# Nanobody variants against ferrous iron transport protein A

The target is bacterial ferrous iron transport protein A: MPPLRLRATPGATMDTQPDSMGAEQARSEGRAIPLTQLPSGAQARVVRVVHDADGHWRKLSALGIVPGTMLQLVQRFPTYALRTGLAMVAIDKQLAALIEVEPL

The starting nanobody, numbered sequentially rather than by an antibody scheme: QVQLQESGGGLVQPGGSLRLSCIASGRTISTYDVGWFRQVPGKERTFVSGINGNGGSTYYVNSVKGRFTISRDRAKNTVYLQMNSLKPEDTAVYYCAADDPTTGKEYWGQGTQVTVSS

Here is the predicted structure of the unmutated complex.
């Protein structure tokens, strides 16, 4: 049996986790999605980073992933590889679920 | 709703070749990101190779670059891993995984054993 480490949570949609509860109406023009639902290869702009209770969001800030950041999701295996300008950043799915993006 | 089944594993001598298949049923995975992983008993599963659903870009860990090739046959709803120049350290259970980009849902196969031994 494979370990459950790679099992998808339903994504950090705004309604599925207390820490990721974004009111979709309050935050978006109906276009923001969790990064975990962005097709690989697609580009997007970060519109919000969920501030989880354990403070993992701070790692994203340290990596330059903040509202307004433009990124490309290059791949999601083994981790989410994001191109931000000339930099390549790798984050796990739990961190990726904190990022809400507007696809371009 | 998607089921993945690996096949093509077996016993092979060093330097040999095998082709693994990851066959999907229930729904097409033509737009899914698909990856191959491997696991030796008692150790963590590790990534081997992946192929993006969008654009079809492929990627590999360094230890298999030049020896392994991942590919997709959309008509057969199947992803392959061609494994050439096999080494004893490639011995593992190989798993495929697929990620639905519209839901973020992951699917895993049951695994196929690859044994590289004299």
């Amino acid at each position: 049996m494979p370990p459950l480490r790679l099992r998808a949570t339903p994504g950090a949609t705004m309604d599925t986790q207390p820490d990721s509860m974004g009111a979709e109406q309050a935050r978006s023009e109906g276009r923001a999605i969790p990064l975990t639902q962005l097709p690989s290869g697609a580009q997007a702009r970060v519109v919000r980073v969920v501030h989880d209770a354990d403070g993992h969001w701070r790692k994203l800030s340290a990596l330059g992933i903040v509202p307004g950041t433009m990124l490309q999701l290059v791949q999601r295996f083994p981790t989410y590889a994001l191109r931000t300008g000339l930099a390549m950043v790798a984050i796990d799915k739990q961190l990726a679920a904190l990022i809400e993006v507007e696809p371009l | 709703q998607v089921q993945l089944q690996e096949s093509g594993g077996g016993l092979v001598q060093p330097g040999g070749s095998l082709r693994l298949s990851c066959i999907a049923s229930g729904r097409t995975i033509s737009t899914y990101d698909v990856g191959w992983f491997r696991q030796v008993p008692g150790k963590e599963r590790t990534f081997v190779s992946g192929i993006n659903g969008n654009g079809g870009s492929t990627y590999y860990v360094n230890s298999v670059k030049g020896r392994f090739t991942i590919s997709r046959d959309r008509a057969k709803n199947t992803v392959y891993l061609q494994m050439n120049s096999l080494k004893p350290e490639d011995t593992a259970v190989y798993y495929c995984a697929a990620d639905d980009p519209t839901t973020g849902k992951e699917y895993w196969g049951q695994g196929t054993q690859v044994t590289v031994s004299s």

All structures and binding effects described here were computed, and none was measured.

## CDR2 and CDR3 around the target's F77 and R76

The first variant combined Y59P in CDR2 with A97V in CDR3. The binder's Y59 lay against target Q75 and F77, and its A97 also met F77. Predicted affinity decreased, so the starting design remained the reference, the best design so far. No reliable complex emerged. Proline removes an aromatic surface and can distort a strand, though valine may also have crowded F77.

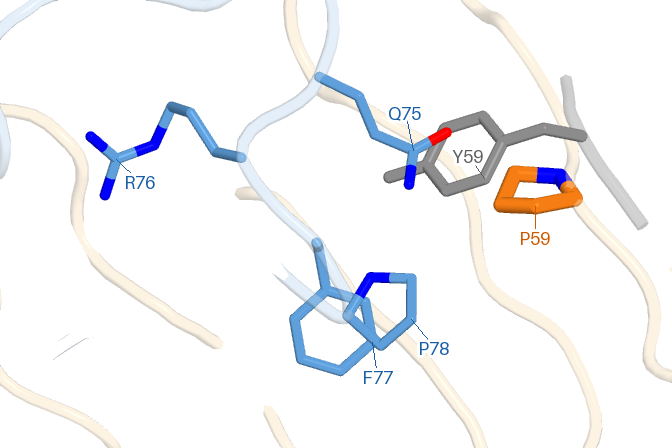
Y59P near target Q75, R76, F77 and P78, with the old side chain gray, the new one orange and target residues blue. These views use one predicted model apiece and draw its polar contacts as dashes; the description keeps to bonds found in a majority of the models.

D99W and P101Y came next, both in CDR3. D99 had rested against target R76 and F77 and formed salt bridges with R76 and K93, while P101 only grazed target T36 to P39 and R76. The pair appeared beneficial to predicted binding and became the reference.

The binder repositioned, with W99 hydrogen-bonding to the target's T36 backbone and lying against T36, R76 and K93, and Y101 covering target Q37 and P39. Besides the D99 salt bridges, the binder gave up A97's contact with F77 and the polar links from G104 and E106 to K93. Broad aromatic contact probably outweighed these losses, since exposed salt bridges often contribute little.

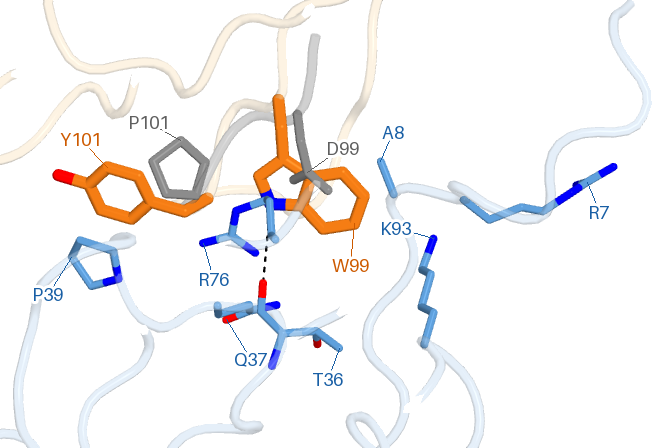
D99W and P101Y with target T36, Q37, P39, R76 and K93.

Y59W and Y101L replaced the binder's tyrosines against target Q75 and F77 and against Q37 and P39, respectively. This binder was predicted to engage the target far less tightly than the reference. It could not be placed reliably. Tryptophan may have been too large at 59, or leucine a poor substitute for the flat ring at 101.

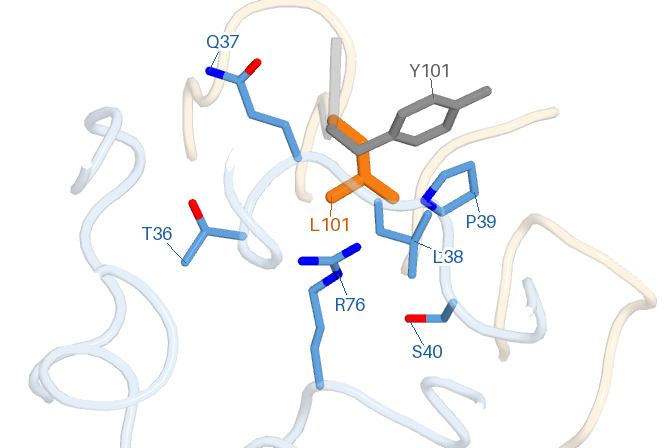
Y101L overlaid on the earlier pose, beside target Q37, L38 and P39.

## The rim near the target's S40 and Q37

N54S in CDR2 was paired with T103R in CDR3. N54, initially hydrogen-bonded to the target's S40 backbone, by now only skimmed P39 to A42, and T103 brushed target Q37. The variant's computed affinity increased, and it became the reference. The binder shifted, but S54 only grazed S40 and R103 found no lasting partner, so the contacts did not explain the gain.

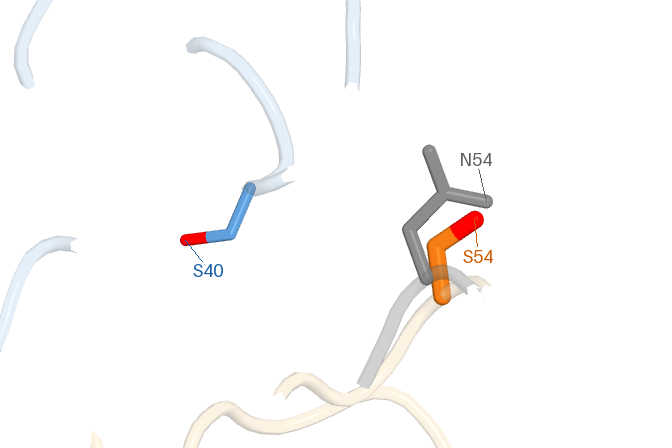
N54S beside target S40, with the old binder overlaid on the new pose.

A98S and Y101F altered two CDR3 residues, an alanine at the edge of target F77 and the tyrosine over Q37 and P39. In the prediction, they appeared strongly detrimental to binding. No dependable pose was found. Such small changes may have mattered through the loop's shape or the missing tyrosine hydroxyl.

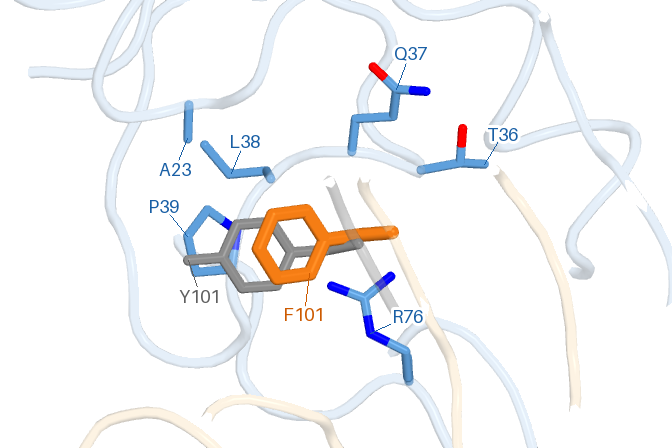
Y101F overlaid on the earlier pose, near target Q37, P39 and R76.

Y101R changed the same tyrosine, while G104H replaced a CDR3 glycine that just reached target Q37. The binder bearing both was expected to hold the target much less tightly than the reference. Its placement was uncertain. Arginine could have been repelled by target R76, and histidine may have restricted a turn that relied on glycine.

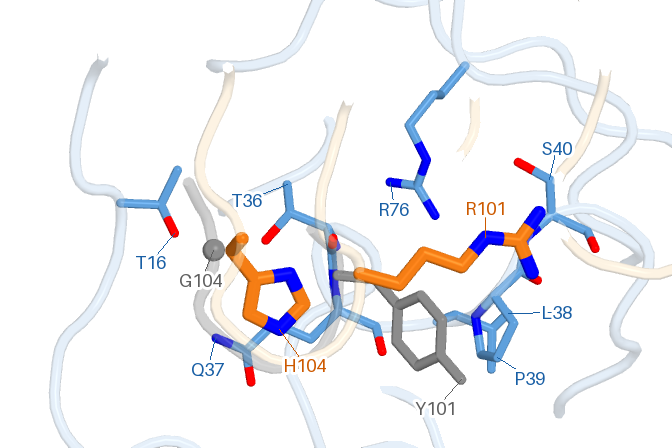
Y101R and G104H overlaid on the earlier pose, near target T36 to S40 and R76.

## CDR1 beside the target's F77

V34H and G35L enlarged two CDR1 residues that had only marginal contact with target F77. Modelled affinity fell sharply, with no convincing complex. In nanobodies, the side chain at 34 usually points into the core, where histidine would fit poorly, and leucine at 35 may have filled space that F77 needed.

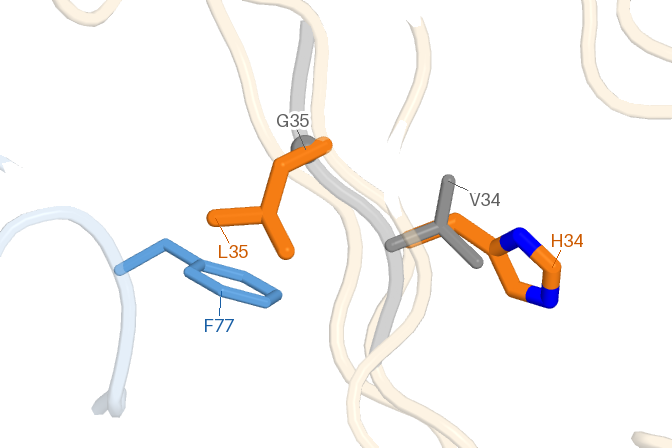
V34H and G35L overlaid on the earlier pose, beside target F77.

## CDR3 and the target's N-terminal stretch

T102R and K105E changed CDR3 residues that brushed target S20 and M14, respectively. They appeared beneficial to computed binding and were carried forward in the new reference. R102 lay loosely by target Q37, and E105 by T9 and G11. Neither formed a salt bridge, so any benefit was probably indirect, perhaps through the loop's conformation or charge distribution.

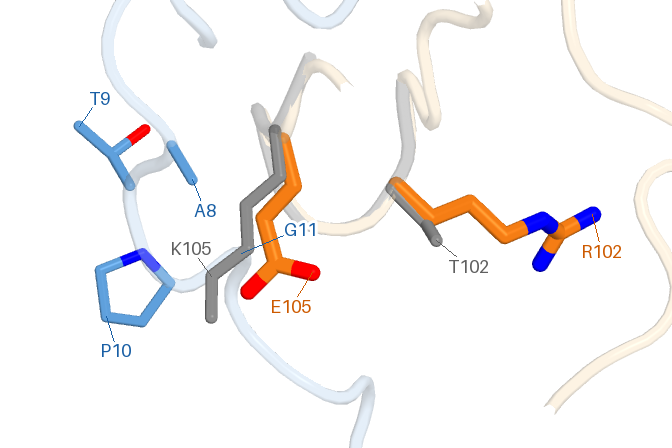
K105E and T102R near target A8 to G11, with the old binder overlaid on the new pose.

A98V and E105R followed, at the binder's light contacts with target F77 and with T9 and G11. This binder was predicted to engage less tightly than the reference. It moved on the target, with V98 still only skimming F77 and R105 approaching target D15 without pairing with it. The contacts offered no clear cause.

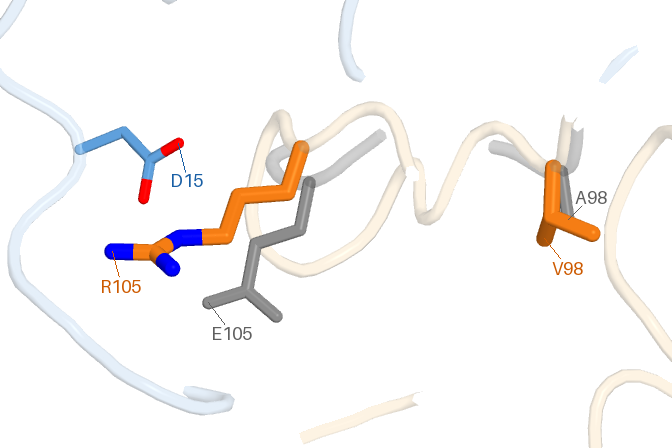
E105R and A98V near target D15, with the old binder overlaid on the new pose.

## CDR3 over the target's Q37 to P39

Y101E and G104D introduced two acids into CDR3. In this reference, Y101 covered target L38 as well as Q37 and P39, and G104 grazed target R7, A8 and Q37. Predicted affinity dropped steeply, and no trustworthy pose remained. Glutamate likely suited the partly nonpolar patch poorly, and aspartate may have constrained the turn.

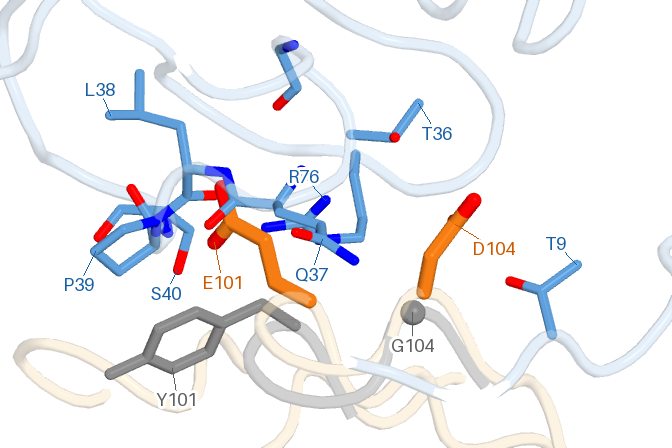
Y101E and G104D overlaid on the earlier pose, near target T9, Q37 to P39 and R76.

N52Q lengthened a CDR2 residue that touched target S40 and hydrogen-bonded to the V74 backbone, while Y101F removed the hydroxyl from the ring over Q37 to P39. The combination appeared very detrimental to modelled binding. Q52 kept both interactions, and binder Y59 gained a hydrogen bond to the target's F77 backbone, but the pose moved and F101 no longer covered L38. These modest differences did not account for so large a loss.

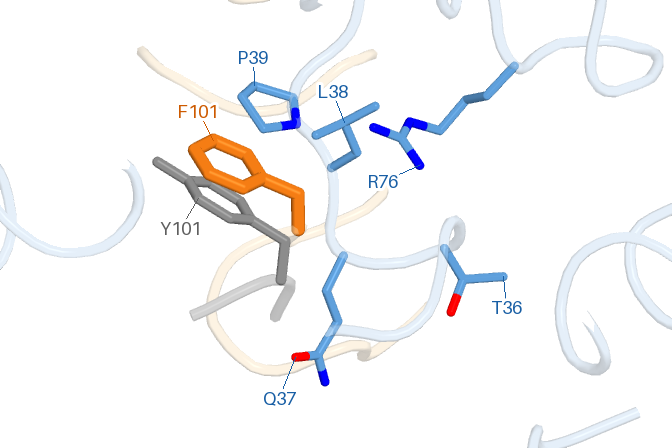
Y101F with target Q37, L38, P39 and R76.

A97N and Y101W enlarged a CDR3 alanine now only loosely near target F77 and the ring over Q37 to P39. The resulting binder was computed to engage far less tightly than the reference. N97 pressed against F77, while the binder's D33 and W99 lost their contact with it, and W101 met Q37 and P39 but not L38. Either larger side chain may have pushed the binder out of register.

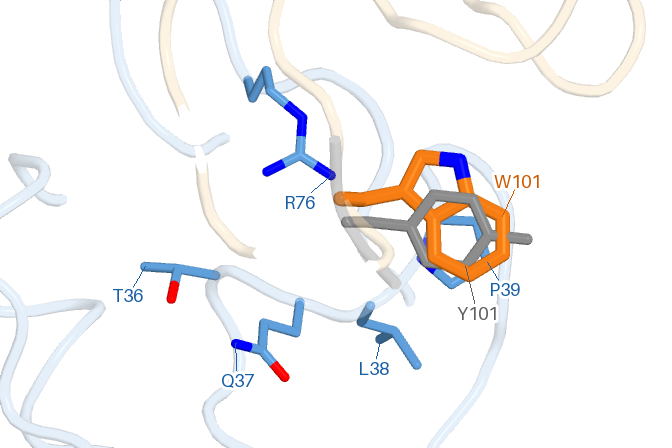
Y101W with target Q37, L38, P39 and R76.

Y101F was next combined with R102N, at the neighbouring arginine that brushed target Q37. Expected affinity decreased greatly. N102 stayed loosely by Q37, but the binder shifted, F101 missed target L38 and W99 left target F77. A large loss with each of three different partners cast suspicion on Y101F, although it was never tested alone and no hydrogen bond explained a need for the hydroxyl.

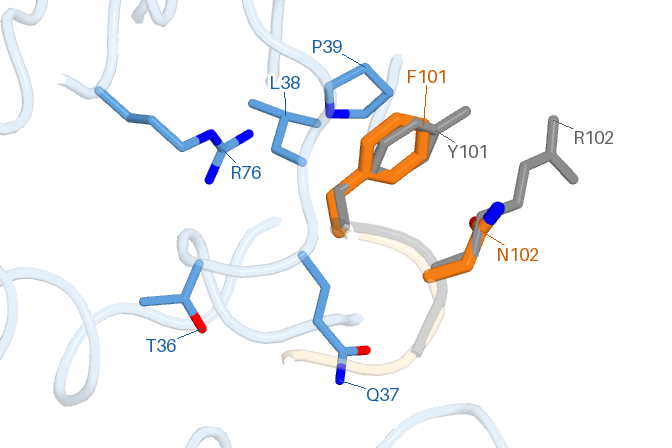
Y101F and R102N near target Q37 to P39 and R76, with the old binder overlaid on the new pose.

## CDR1, CDR2 and CDR3 around the target's V74 to F77

Y59T shortened the binder's side chain against target Q75 and F77, and R102K changed its light contact with Q37. The pair appeared detrimental to predicted binding. In an altered pose, T59 touched and hydrogen-bonded to Q75 but no longer reached F77, while K102 skimmed target S20, G22 and Q37. The new hydrogen bond probably did not repay the lost contact between rings.

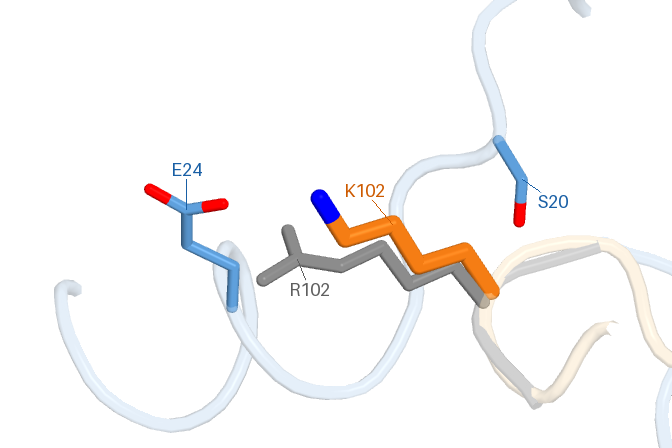
R102K near target S20 and E24, with the old binder overlaid on the new pose.

G35T and G104R replaced two binder glycines, one just reaching target F77 and the other R7, A8 and Q37. This binder was expected to engage much less tightly than the reference. No credible complex formed. Either position may have needed glycine's small size or backbone freedom.

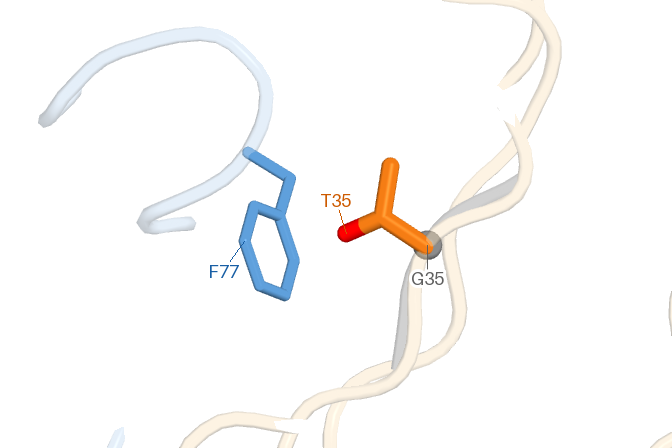
G35T overlaid on the earlier pose, beside target F77.

G35D and Y101K put charges in place of the binder's glycine near target F77 and its tyrosine over Q37 to P39. Computed affinity declined markedly, and the binder had no well-defined position. A carboxylate beside F77 would be costly to bury, and lysine lacks the broad face that tyrosine offered P39.

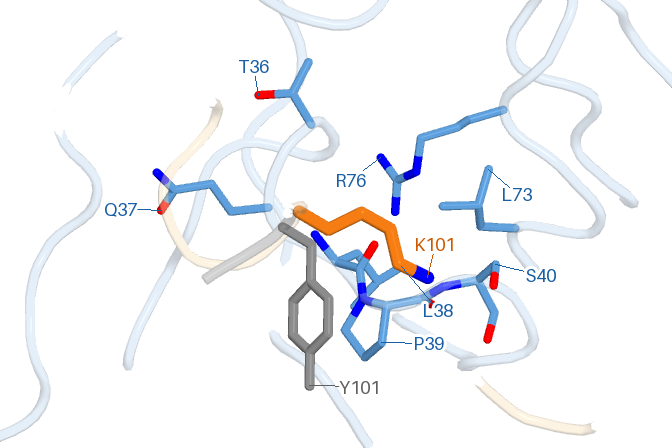
Y101K overlaid on the earlier pose, near target Q37 to P39 and R76.

V34D and G104K changed binder residues with faint contacts to target F77 and to R7, A8 and Q37. They appeared highly detrimental to modelled binding, leaving no reliable pose. Aspartate may have disturbed the nanobody's core. Acidic and basic replacements of G104 had now both accompanied large losses, suggesting a constraint of shape more than charge.

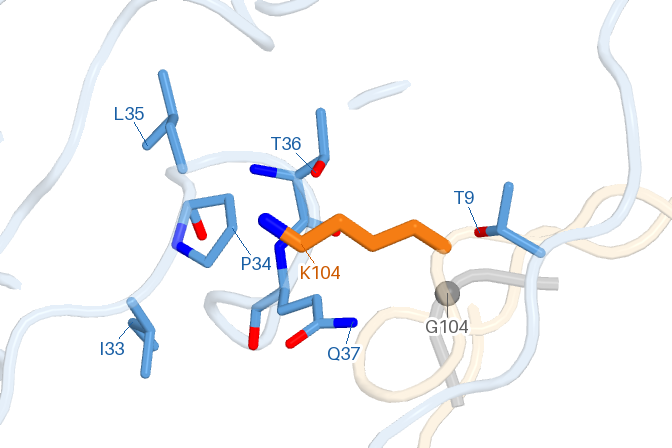
G104K overlaid on the earlier pose, near target T9 and I33 to Q37.

N52T altered the CDR2 contact with target S40 and the V74 backbone, and E105K restored the original lysine near target T9 and G11. The binder bearing them was predicted to engage far less tightly than the reference. Its pose was unresolved. Threonine may have been too short to reach V74, and lysine may have undone part of an earlier gain.

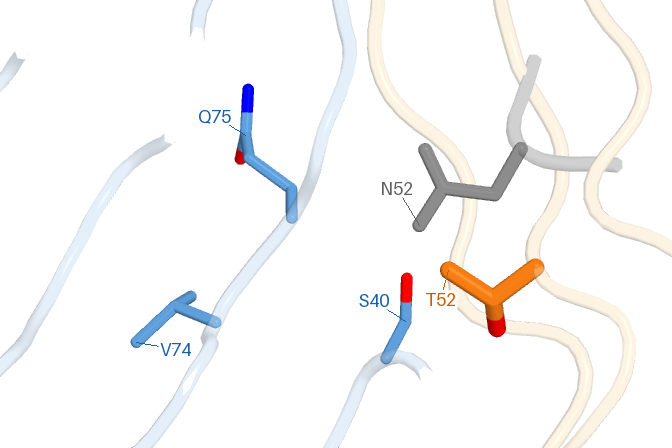
N52T with target S40, V74 and Q75.

W99D and Y101P returned two CDR3 positions to their starting residues. W99 had hydrogen-bonded to the target's T36 backbone and lain against T36, R76, F77 and K93, while Y101 covered Q37 to P39. Predicted affinity decreased greatly. After a shift, D99 touched R76 and F77 without regaining its salt bridges, and P101 met Q37 and R76. The loss supported the joint value of the two aromatic residues, without separating their contributions.

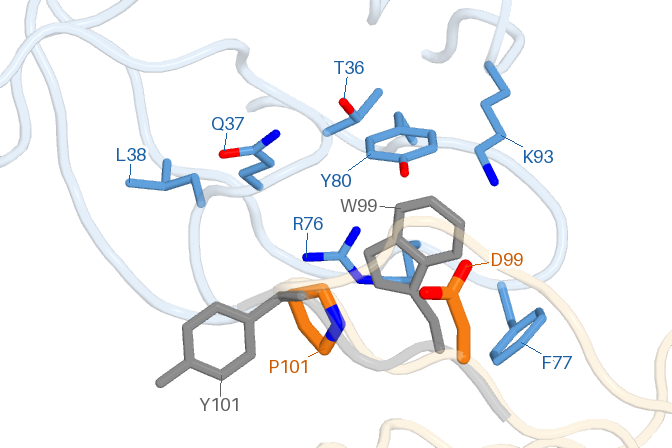
W99D and Y101P with target T36, Q37, L38, R76, F77 and K93.

## What the target wants from a binder

The best design carried N54S, D99W, P101Y, T102R, T103R and K105E. It was predicted to bind far better than the start, with a confidently modelled interface.

Its sequence: QVQLQESGGGLVQPGGSLRLSCIASGRTISTYDVGWFRQVPGKERTFVSGINGSGGSTYYVNSVKGRFTISRDRAKNTVYLQMNSLKPEDTAVYYCAAWDYRRGEEYWGQGTQVTVSS

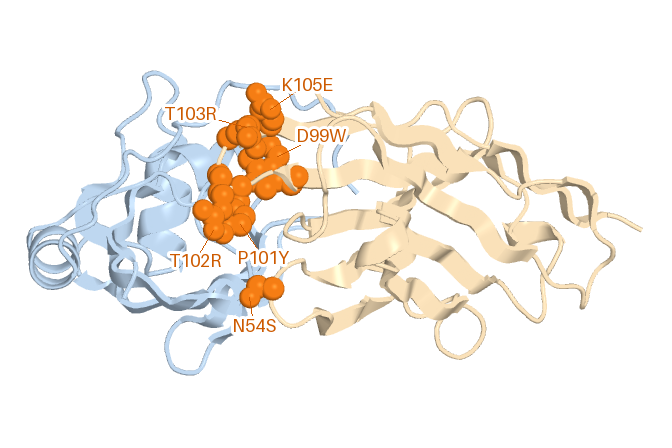
The whole final complex, with the target pale blue, the binder pale orange and side chains that differ from the start as orange spheres.

The predictions favor an aromatic surround for the target's F77, supplied by the binder's framework F37 and F47, CDR2 Y59 and CDR3 W99. Tryptophan at 99 also spans target T36, R76 and K93 and hydrogen-bonds to the T36 backbone, while tyrosine at 101 covers the target's Q37 to P39 loop. Short polar side chains complete the site: binder D33 pairs with target R76 and hydrogen-bonds to S40, and binder N52 reaches the V74 backbone. At the edge, binder E106 and W108 rest on target L6 and L4.

The predictions also favor keeping S54, R102, R103 and E105 on the binder's rim, though they make little direct contact. They argue against replacing binder Y101, even with another aromatic residue, or Y59 and N52. They likewise disfavor adding side chains at G35 and G104, putting polar residues at V34, and enlarging A97 or A98. Because every variant carried two mutations, these preferences are inferences from pairs, firmest where a position fared poorly with several different partners.